Engineer: Which surface of the target does this antibody Fv cover? The target is chromosome partitioning protein ParB from Alphaproteobacteria.

Target sequence: MMNEVLVRLDEIYVPVKLRKTLDEAEIEKIAESVMAEEAQRPVQVRQGKGRYVLISGLNQLEAVRALGEDTIQALIVQARRT

Starting Fv: VH: QVQLQESGPGLVKPSETLSLTCTVSGGSMSRKIPFWGWIRQPPGKGLEWIGSIQHTGSAYYNPSLKSRVTISVDTSKNQFSLKMNSMTAADTAVYYCARISKLQIYVEEEELWLLLYYWGQGTLVTVSS VL: QSALTQPPSVSGAPGQRVAISCTGSSANIGGGNSVHWYQQLPRTAPKLLIYGNDLRASGVPDRFSGSQSGTSASLVITGLQPEDEADYFCQSYDSSLSAEVFGTGTKVTVL

Folding the sequences together gives this model.
């Protein structure tokens, strides 16, 4: 079972390569889904130096931030091919 | 799906007060994230932000207009309104209400912020004798 | 007085490339404030086209692109189509005015 934990938003580093995955319409859709208490998929992070590094789920992260929350459900993934 | 509709008079005499109401449907105004705003566009010209209000009644105004503008909100009616005093011919414009979502996005510690506008239909207000 | 200045009009034939400049100052674009671009069809509300200087809004074709340098920004349309005929506005926050400011607007005409 992969590690699924609640992490603080300020402990997640967002690499520049994810910037192009931003989708403002998806952020609004996710925010409405969260406010309707619908099930949410965790973001994926890996352990980095002092902070987690976001692998996927930037629109989820930004929706949660826009709602004023301090934490997000995250799945800690491991590098398998390095 | 949230919908916004402006209502109010299309004609205002010089020196009088414009009063517009925006009715919000398909969603609640009781959420703290969106701002509710007024933007205007004189014919053939650019857009000008007038001001915004949060559901709590906290209002923010374009400093160039602040002295004669009041924005208010009534969450029980899902409405917010604009009053603009001392109207002149220069105030003739299409007036839009909008839901405005502020996004503050951080990538590599760099802040990107964006206002997402969901616009009403717009209403032409003419200031004429 | 407009804080963001655009050419009043540009034109091109279908398939051509057009560029729209947005000239600001250190109080807005030059102060690190992102530039956003809107498309406005006649008698309609503006539609978000580009945000964060260079990110395309959802559903916007990749023939639209944005860039920023110094105190100025540019919107580029390649492969110009008849439906691209519209008014285009840039937008940024201006710290000296403490307000959102929109550009003067550019009418794009498709020949």
């Amino acid at each position: 079972m992969m590690n699924e934990v609640l992490v603080r938003l300020d402990e997640i580093y967002v690499p520049v390569k994810l910037r192009k995955t931003l989708d403002e319409a998806e952020i609004e859709k996710i925010a409405e889904s969260v406010m309707a208490e619908e099930a949410q998929r965790p973001v994926q992070v890996r352990q980095g130096k002092g902070r987690y590094v976001l692998i996927s789920g930037l629109n989820q992260l930004e929706a949660v931030r826009a709602l004023g929350e301090d934490t997000i459900q995250a799945l800690i993934v491991q590098a398998r091919r390095t | 799906q949230v919908q916004l509709q402006e209502s109010g008079p299309g004609l205002v005499k010089p020196s009088e007060t414009l009063s517009l109401t925006c009715t919000v449907s398909g969603g609640s105004m009781s959420r703290k994230i969106p701002f509710w705003g007024w933007i205007r566009q004189p014919p053939g010209k650019g857009l000008e932000w007038i001001g915004s209000i949060q559901h709590t009644g906290s209002a923010y105004y374009n400093p160039s207009l602040k002295s004669r503008v009041t924005i208010s909100v009534d969450t029980s009616k899902n409405q917010f309104s604009l009053k603009m005093n001392s109207m002149t011919a220069a105030d003739t414009a299409v007036y839009y209400c909008a839901r405005i979502s502020k996004l503050q996005i951080y990538v590599e510690e760099e802040e990107l912020w964006l206002l997402l506008y969901y616009w009403g239909q717009g209403t032409l207000v003419t200031v004429s004798s | 007085q407009s804080a963001l200045t655009q050419p009043p009009s540009v034109s091109g034939a279908p398939g051509q490339r057009v560029a729209i400049s947005c000239t600001g100052s250190s109080a807005n674009i030059g102060g690190g404030n992102s530039v956003h671009w809107y498309q406005q069809l006649p008698r309609t509300a503006p539609k978000l086209l580009i945000y964060g200087n260079d990110l395309r809004a959802s559903g916007v074709p990749d023939r639209f692109s944005g860039s920023q340098s110094g105190t100025s920004a540019s919107l580029v349309i390649t492969g110009l189509q008849p439906e691209d005929e519209a008014d285009y506005f840039c937008q940024s926050y201006d710290s000296s005015l403490s307000a959102e400011v929109f550009g003067t607007g550019t009418k794009v005409t498709v020949l």

Analyst: A largely helical patch, where acidic Glu24 and Glu28 and basic Arg19 mix with nonpolar Leu22 and Ile27, beside a loop carrying Tyr13 and Val14. Target residues go unprefixed, while H: and L: mark the binder's heavy and light chains, each numbered sequentially. All structures and binding effects here are computed, not measured.

Engineer: What is the impact of H:arginine 99 to tyrosine, H:isoleucine 105 to leucine, H:valine 107 to proline and H:leucine 116 to lysine?

Analyst: Negative, the prediction says. These CDR-H3 positions originally supply a salt bridge to Glu28 and packing from Val14 to Glu62. The variant has no reliable pose, so no single replacement takes the blame.

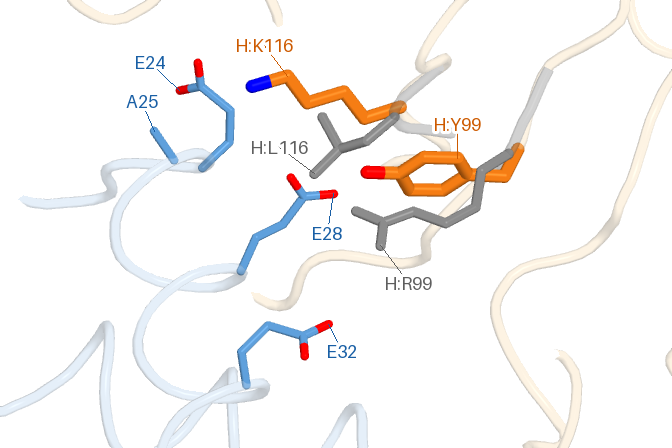
H:leucine 116 to lysine and H:arginine 99 to tyrosine, overlaid on the baseline pose, with old side chains gray, new ones orange, and target residues including Glu24 and Glu28 blue. Dashes in these pictures mark polar contacts in a single prediction; a bond that most other predictions lack is treated as absent in the text.

Engineer: Following L:serine 58 to leucine, how does binding compare with the baseline, our best design so far?

Analyst: It is predicted to be worse. This CDR-L2 serine bonds to Glu24 through its backbone, which leucine also has, and an uncertain pose leaves the loss unexplained.

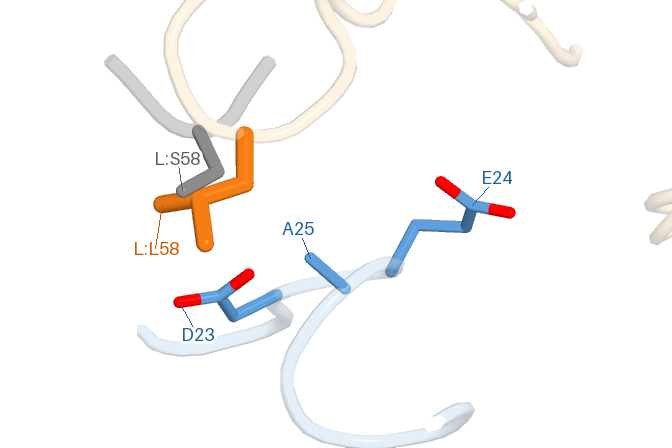
L:serine 58 to leucine, near Glu24.

Engineer: What happens with H:tyrosine 106 to histidine, H:leucine 112 to isoleucine and L:asparagine 53 to aspartate?

Analyst: Predicted binding falls sharply. In the baseline, H:Tyr106 rests against Arg65, H:Leu112 grazes Arg19 and Leu22, and L:Asn53 has no lasting partner. Their replacements cannot be placed reliably.

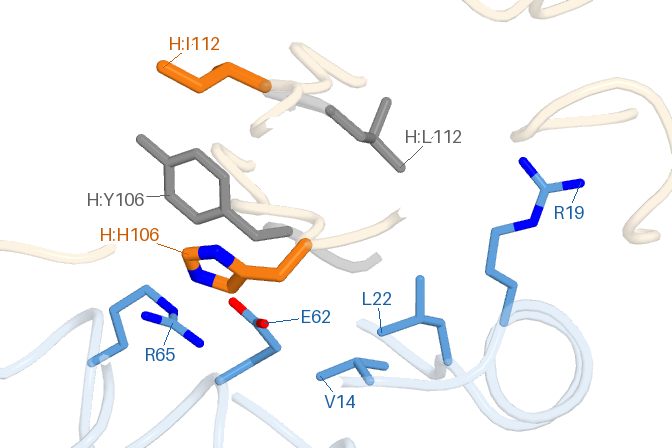
H:tyrosine 106 to histidine and H:leucine 112 to isoleucine, with Arg19, Leu22 and Arg65.

Engineer: Gain, loss or no change from L:tyrosine 51 to lysine?

Analyst: A predicted loss. This framework tyrosine lies against Glu24 and hydrogen-bonds to it and to the Leu22 backbone. Lysine could pair with the acid, but no dependable pose emerges here.

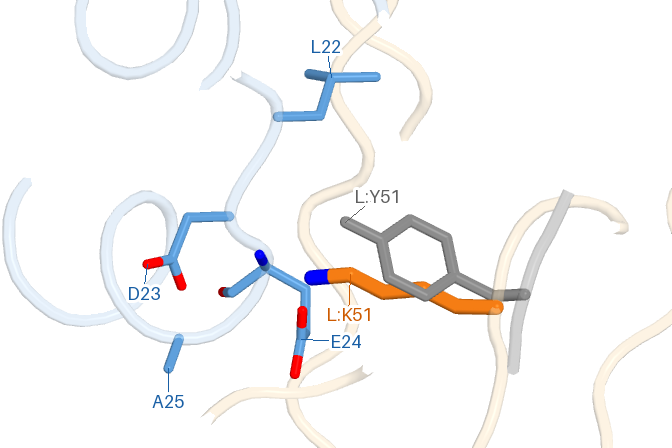
L:tyrosine 51 to lysine, overlaid on the baseline pose near Leu22 and Glu24.

Engineer: Does combining H:arginine 31 to serine, H:tyrosine 106 to histidine and L:tyrosine 51 to lysine improve or worsen binding?

Analyst: It improves predicted binding and becomes the baseline. H:Ser31 in CDR-H1 gives up a salt bridge to Glu32 but still touches it. H:His106 hydrogen-bonds to Arg65 and, through its backbone, Glu62, while L:Lys51 forms a salt bridge with Glu24. Since lysine alone loses, its value apparently depends on the accompanying replacements.

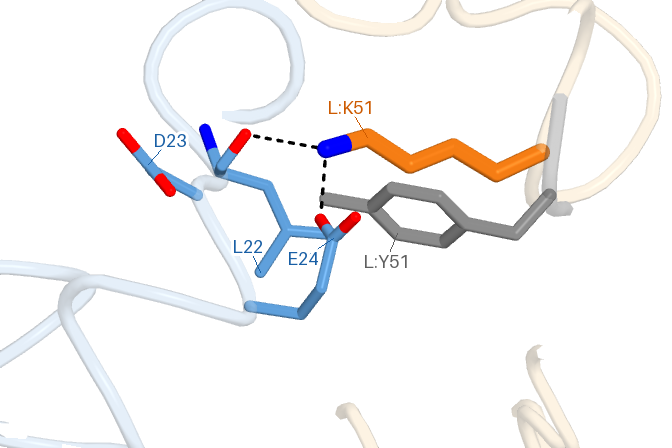
L:tyrosine 51 to lysine, with Leu22 and Glu24.

Engineer: How would you describe the impact of H:serine 101 to isoleucine?

Analyst: Positive, as computed, so it carries forward. A hydrogen bond to Glu28 gives way to packing, suggesting that glutamate's carbon stem offers a useful nonpolar surface.

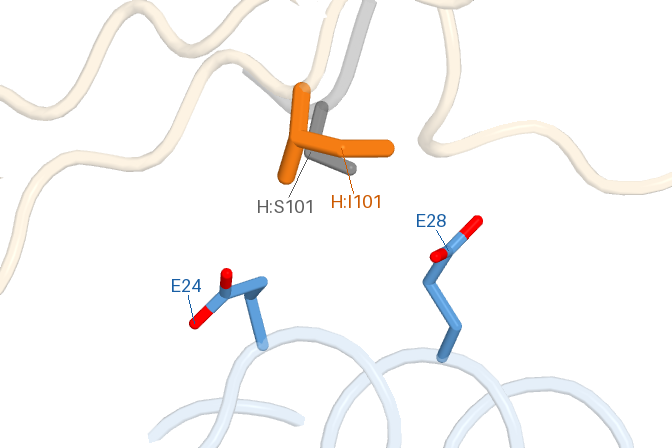
H:serine 101 to isoleucine, with Glu24 and Glu28.

Engineer: How does a variant with H:glutamate 108 to glutamine, H:leucine 112 to tryptophan and L:lysine 51 to glutamate compare?

Analyst: It is expected to bind far worse. The pose is unresolved, but swapping Glu24's lysine partner for another acid may cause repulsion. The replacements beside Tyr13 and Arg19 could also contribute.

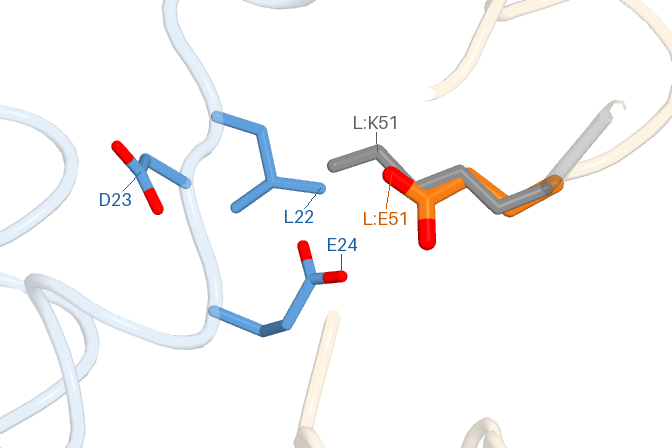
L:lysine 51 to glutamate, overlaid on the baseline pose near Glu24.

Engineer: Suppose I introduce H:serine 31 to lysine, H:leucine 103 to histidine, H:leucine 114 to lysine and H:tyrosine 118 to leucine. What happens?

Analyst: Modelled binding drops steeply, with no trustworthy pose. The two original leucines cover Ile27 and Leu22, which probably suit polar replacements poorly. Leucine also cannot reproduce H:Tyr118's hydrogen bond to Glu24.

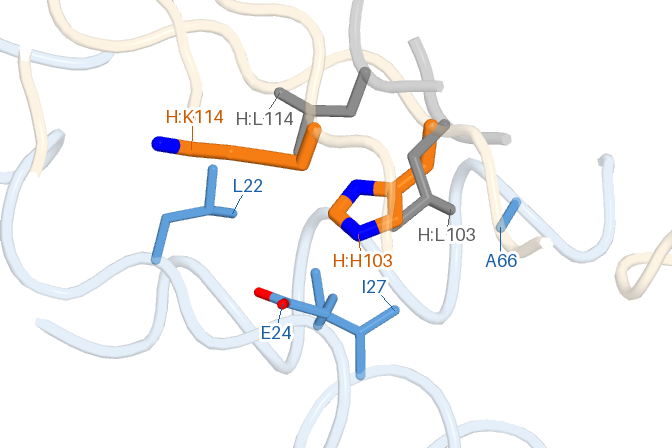
H:leucine 103 to histidine and H:leucine 114 to lysine, overlaid on the baseline pose near Leu22 and Ile27.

Engineer: Gain, loss or no change from L:lysine 51 to tyrosine?

Analyst: A large predicted loss. Tyrosine hydrogen-bonds to Glu24, but the salt bridge goes, the pose shifts, and H:Ile105 leaves Leu22 and Glu62. This baseline seems to rely on lysine, although the starting design favors tyrosine.

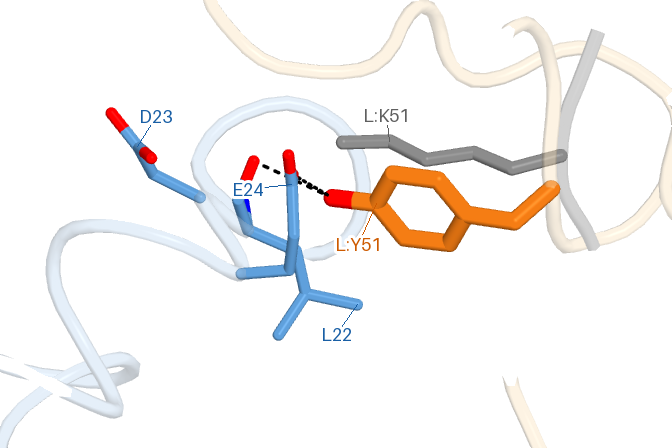
L:lysine 51 to tyrosine, with Leu22 and Glu24.

Engineer: Do H:leucine 103 to methionine, H:isoleucine 105 to tyrosine, H:glutamate 109 to lysine and L:lysine 51 to serine improve or worsen binding?

Analyst: They greatly worsen predicted binding. The side chains pairing with Arg51 and Glu24 are gone, and packing at Ile27 and Leu22 may suffer, though the new contacts are uncertain.

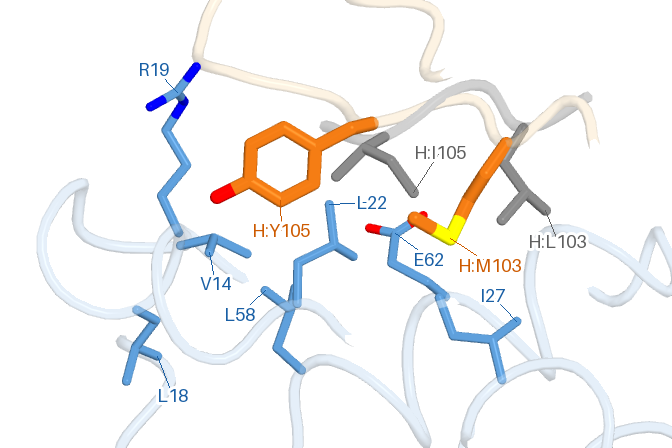
H:isoleucine 105 to tyrosine and H:leucine 103 to methionine, overlaid on the baseline pose near Leu22, Ile27 and Glu62.

Engineer: What is the impact of H:glutamate 108 to tryptophan?

Analyst: Strongly negative, by prediction. The backbone bond to Val14 survives, but contact with Tyr13 disappears, as does H:His106's bond to Glu62. A bulky ring seems ill-suited to this loop edge.

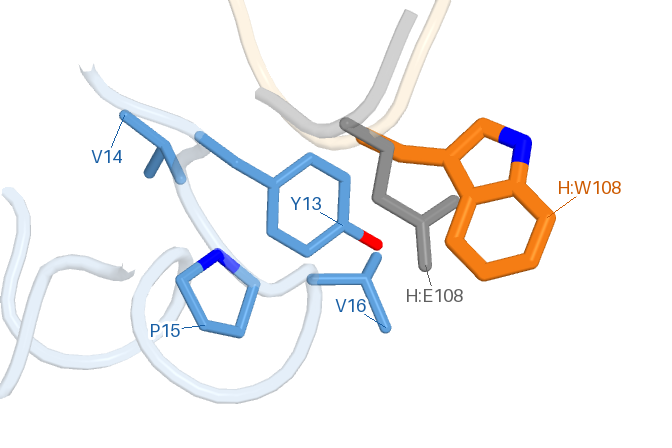
H:glutamate 108 to tryptophan, with Tyr13, Val14 and Val16.

Engineer: Following H:leucine 103 to phenylalanine, how does the binder compare?

Analyst: Its computed binding is far worse. The ring touches Glu24 and Ala66 as well as Ile27, yet H:Ile33 loses Glu28 and H:His106 loses its Glu62 bond. The extra bulk may displace its neighbors.

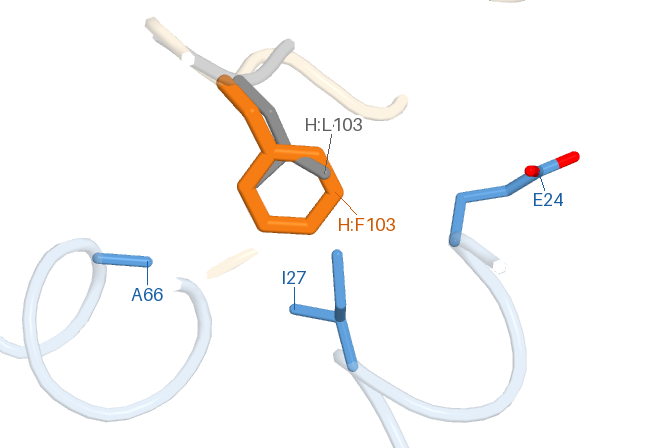
H:leucine 103 to phenylalanine, with Glu24, Ile27 and Ala66.

Engineer: What happens with H:glutamate 108 to aspartate?

Analyst: Predicted binding increases, making this the baseline. Aspartate keeps the Val14 and Val16 contacts and hydrogen-bonds to Tyr13, which H:Glu109 now touches too. The shorter acid probably fits the spacing better.

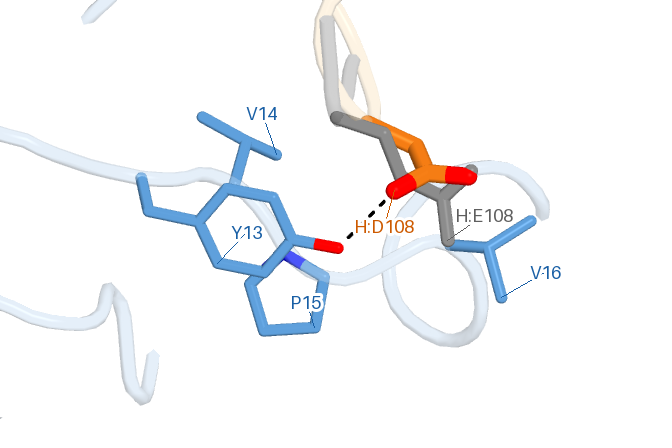
H:glutamate 108 to aspartate, with Tyr13, Val14 and Val16.

Engineer: Gain, loss or no change from H:arginine 99 to lysine, H:leucine 103 to phenylalanine, H:aspartate 108 to glutamate and L:aspartate 54 to glutamate?

Analyst: A large computed loss, without a settled pose. Charges are preserved, but the partners of Glu28, Tyr13 and Arg19 all change reach, and the phenylalanine is already unfavorable alone.

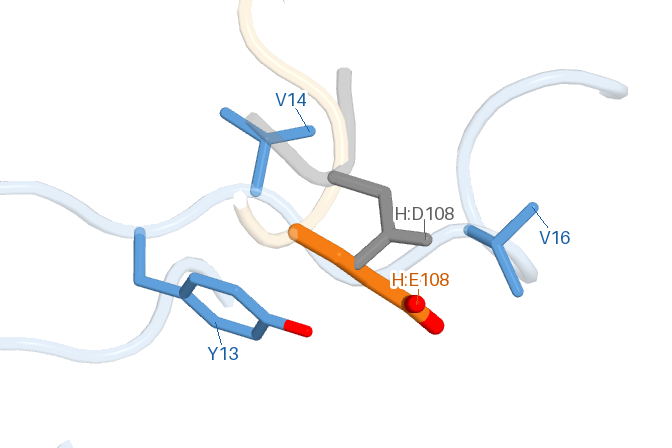
H:aspartate 108 to glutamate, near Tyr13 and Val14.

Engineer: Do H:proline 34 to alanine, H:aspartate 108 to glutamate and L:asparagine 53 to aspartate improve or worsen binding?

Analyst: They worsen it in the prediction. H:Ala34, like proline, only brushes Glu28, and L:Asp53 finds no stable partner. Losing the Tyr13 hydrogen bond plausibly outweighs a new one between H:Ser31 and Glu28.

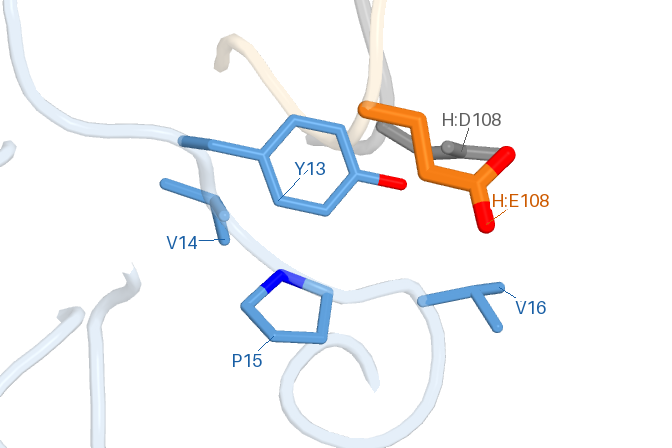
H:aspartate 108 to glutamate, with Tyr13 through Val16.

Engineer: How would you describe the impact of H:tyrosine 60 to asparagine?

Analyst: Negligible, as modelled, so the baseline stands. Neither residue at this CDR-H2 position holds onto the target, though H:Val107 loses contact with Arg19.

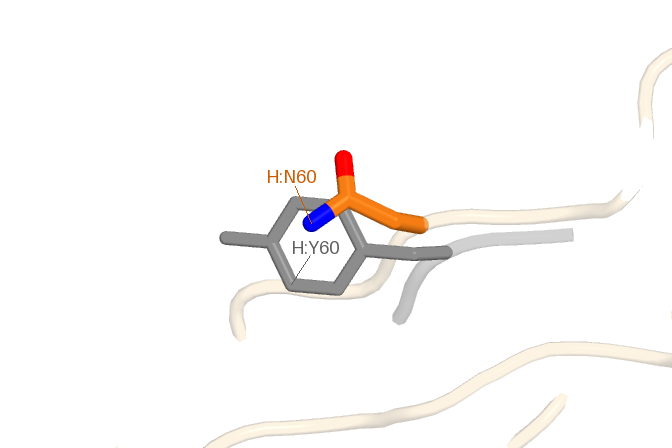
H:tyrosine 60 to asparagine, with no target residue close enough to draw.

Engineer: Following H:leucine 116 to isoleucine, H:tyrosine 117 to serine, L:serine 34 to alanine and L:asparagine 53 to aspartate, how does it compare?

Analyst: It is predicted to bind better, and all four are kept. L:Asp53 and H:Glu111 form salt bridges with Arg19, and H:Trp113 meets Leu22. The other three replacements make no lasting contact. The Arg51 salt bridge goes, as do H:Leu116's packing and H:Tyr118's hydrogen bond at Glu24. Surrounding Arg19 with acids may compensate, but L:Asp53 also appears in two losing variants, so it cannot take sole credit.

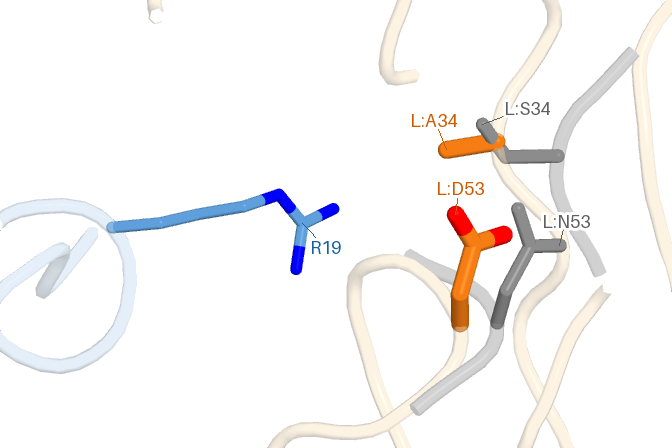
L:asparagine 53 to aspartate and L:serine 34 to alanine, with Arg19.

Engineer: Which design is best overall?

Analyst: That last variant, predicted to bind far better than the start: VH: QVQLQESGPGLVKPSETLSLTCTVSGGSMSSKIPFWGWIRQPPGKGLEWIGSIQHTGSAYYNPSLKSRVTISVDTSKNQFSLKMNSMTAADTAVYYCARIIKLQIHVDEEELWLLISYWGQGTLVTVSS VL: QSALTQPPSVSGAPGQRVAISCTGSSANIGGGNAVHWYQQLPRTAPKLLIKGDDLRASGVPDRFSGSQSGTSASLVITGLQPEDEADYFCQSYDSSLSAEVFGTGTKVTVL

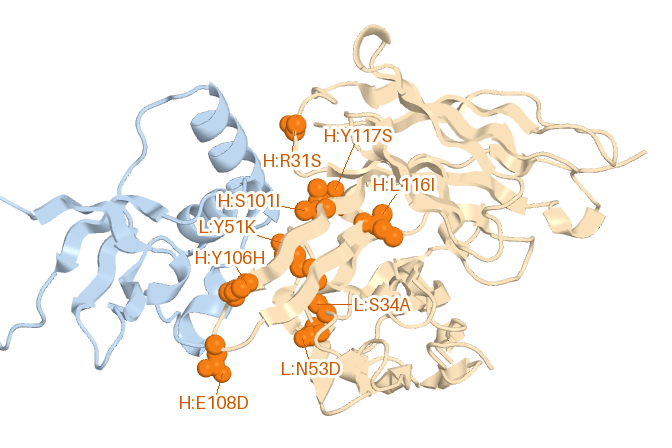
The final complex, with the target pale blue, the binder pale orange and side chains differing from the start as orange spheres.

Engineer: What does this target want from a binder?

Analyst: The predictions favor complementary charges: L:Lys51 at Glu24, H:Arg99 at Glu28, and L:Asp53, L:Asp54 and H:Glu111 around Arg19. They favor aliphatic packing from H:Ile101, H:Leu103, H:Ile105 and H:Val107, plus a short acid, H:Asp108, at the Tyr13 loop. L:Lys51 is best kept with H:Ser31 and H:His106, since it loses alone. The predictions argue against bulky rings at H:103 and H:108 and, less directly, against an acid facing Glu24 or polar replacements over Leu22 and Ile27.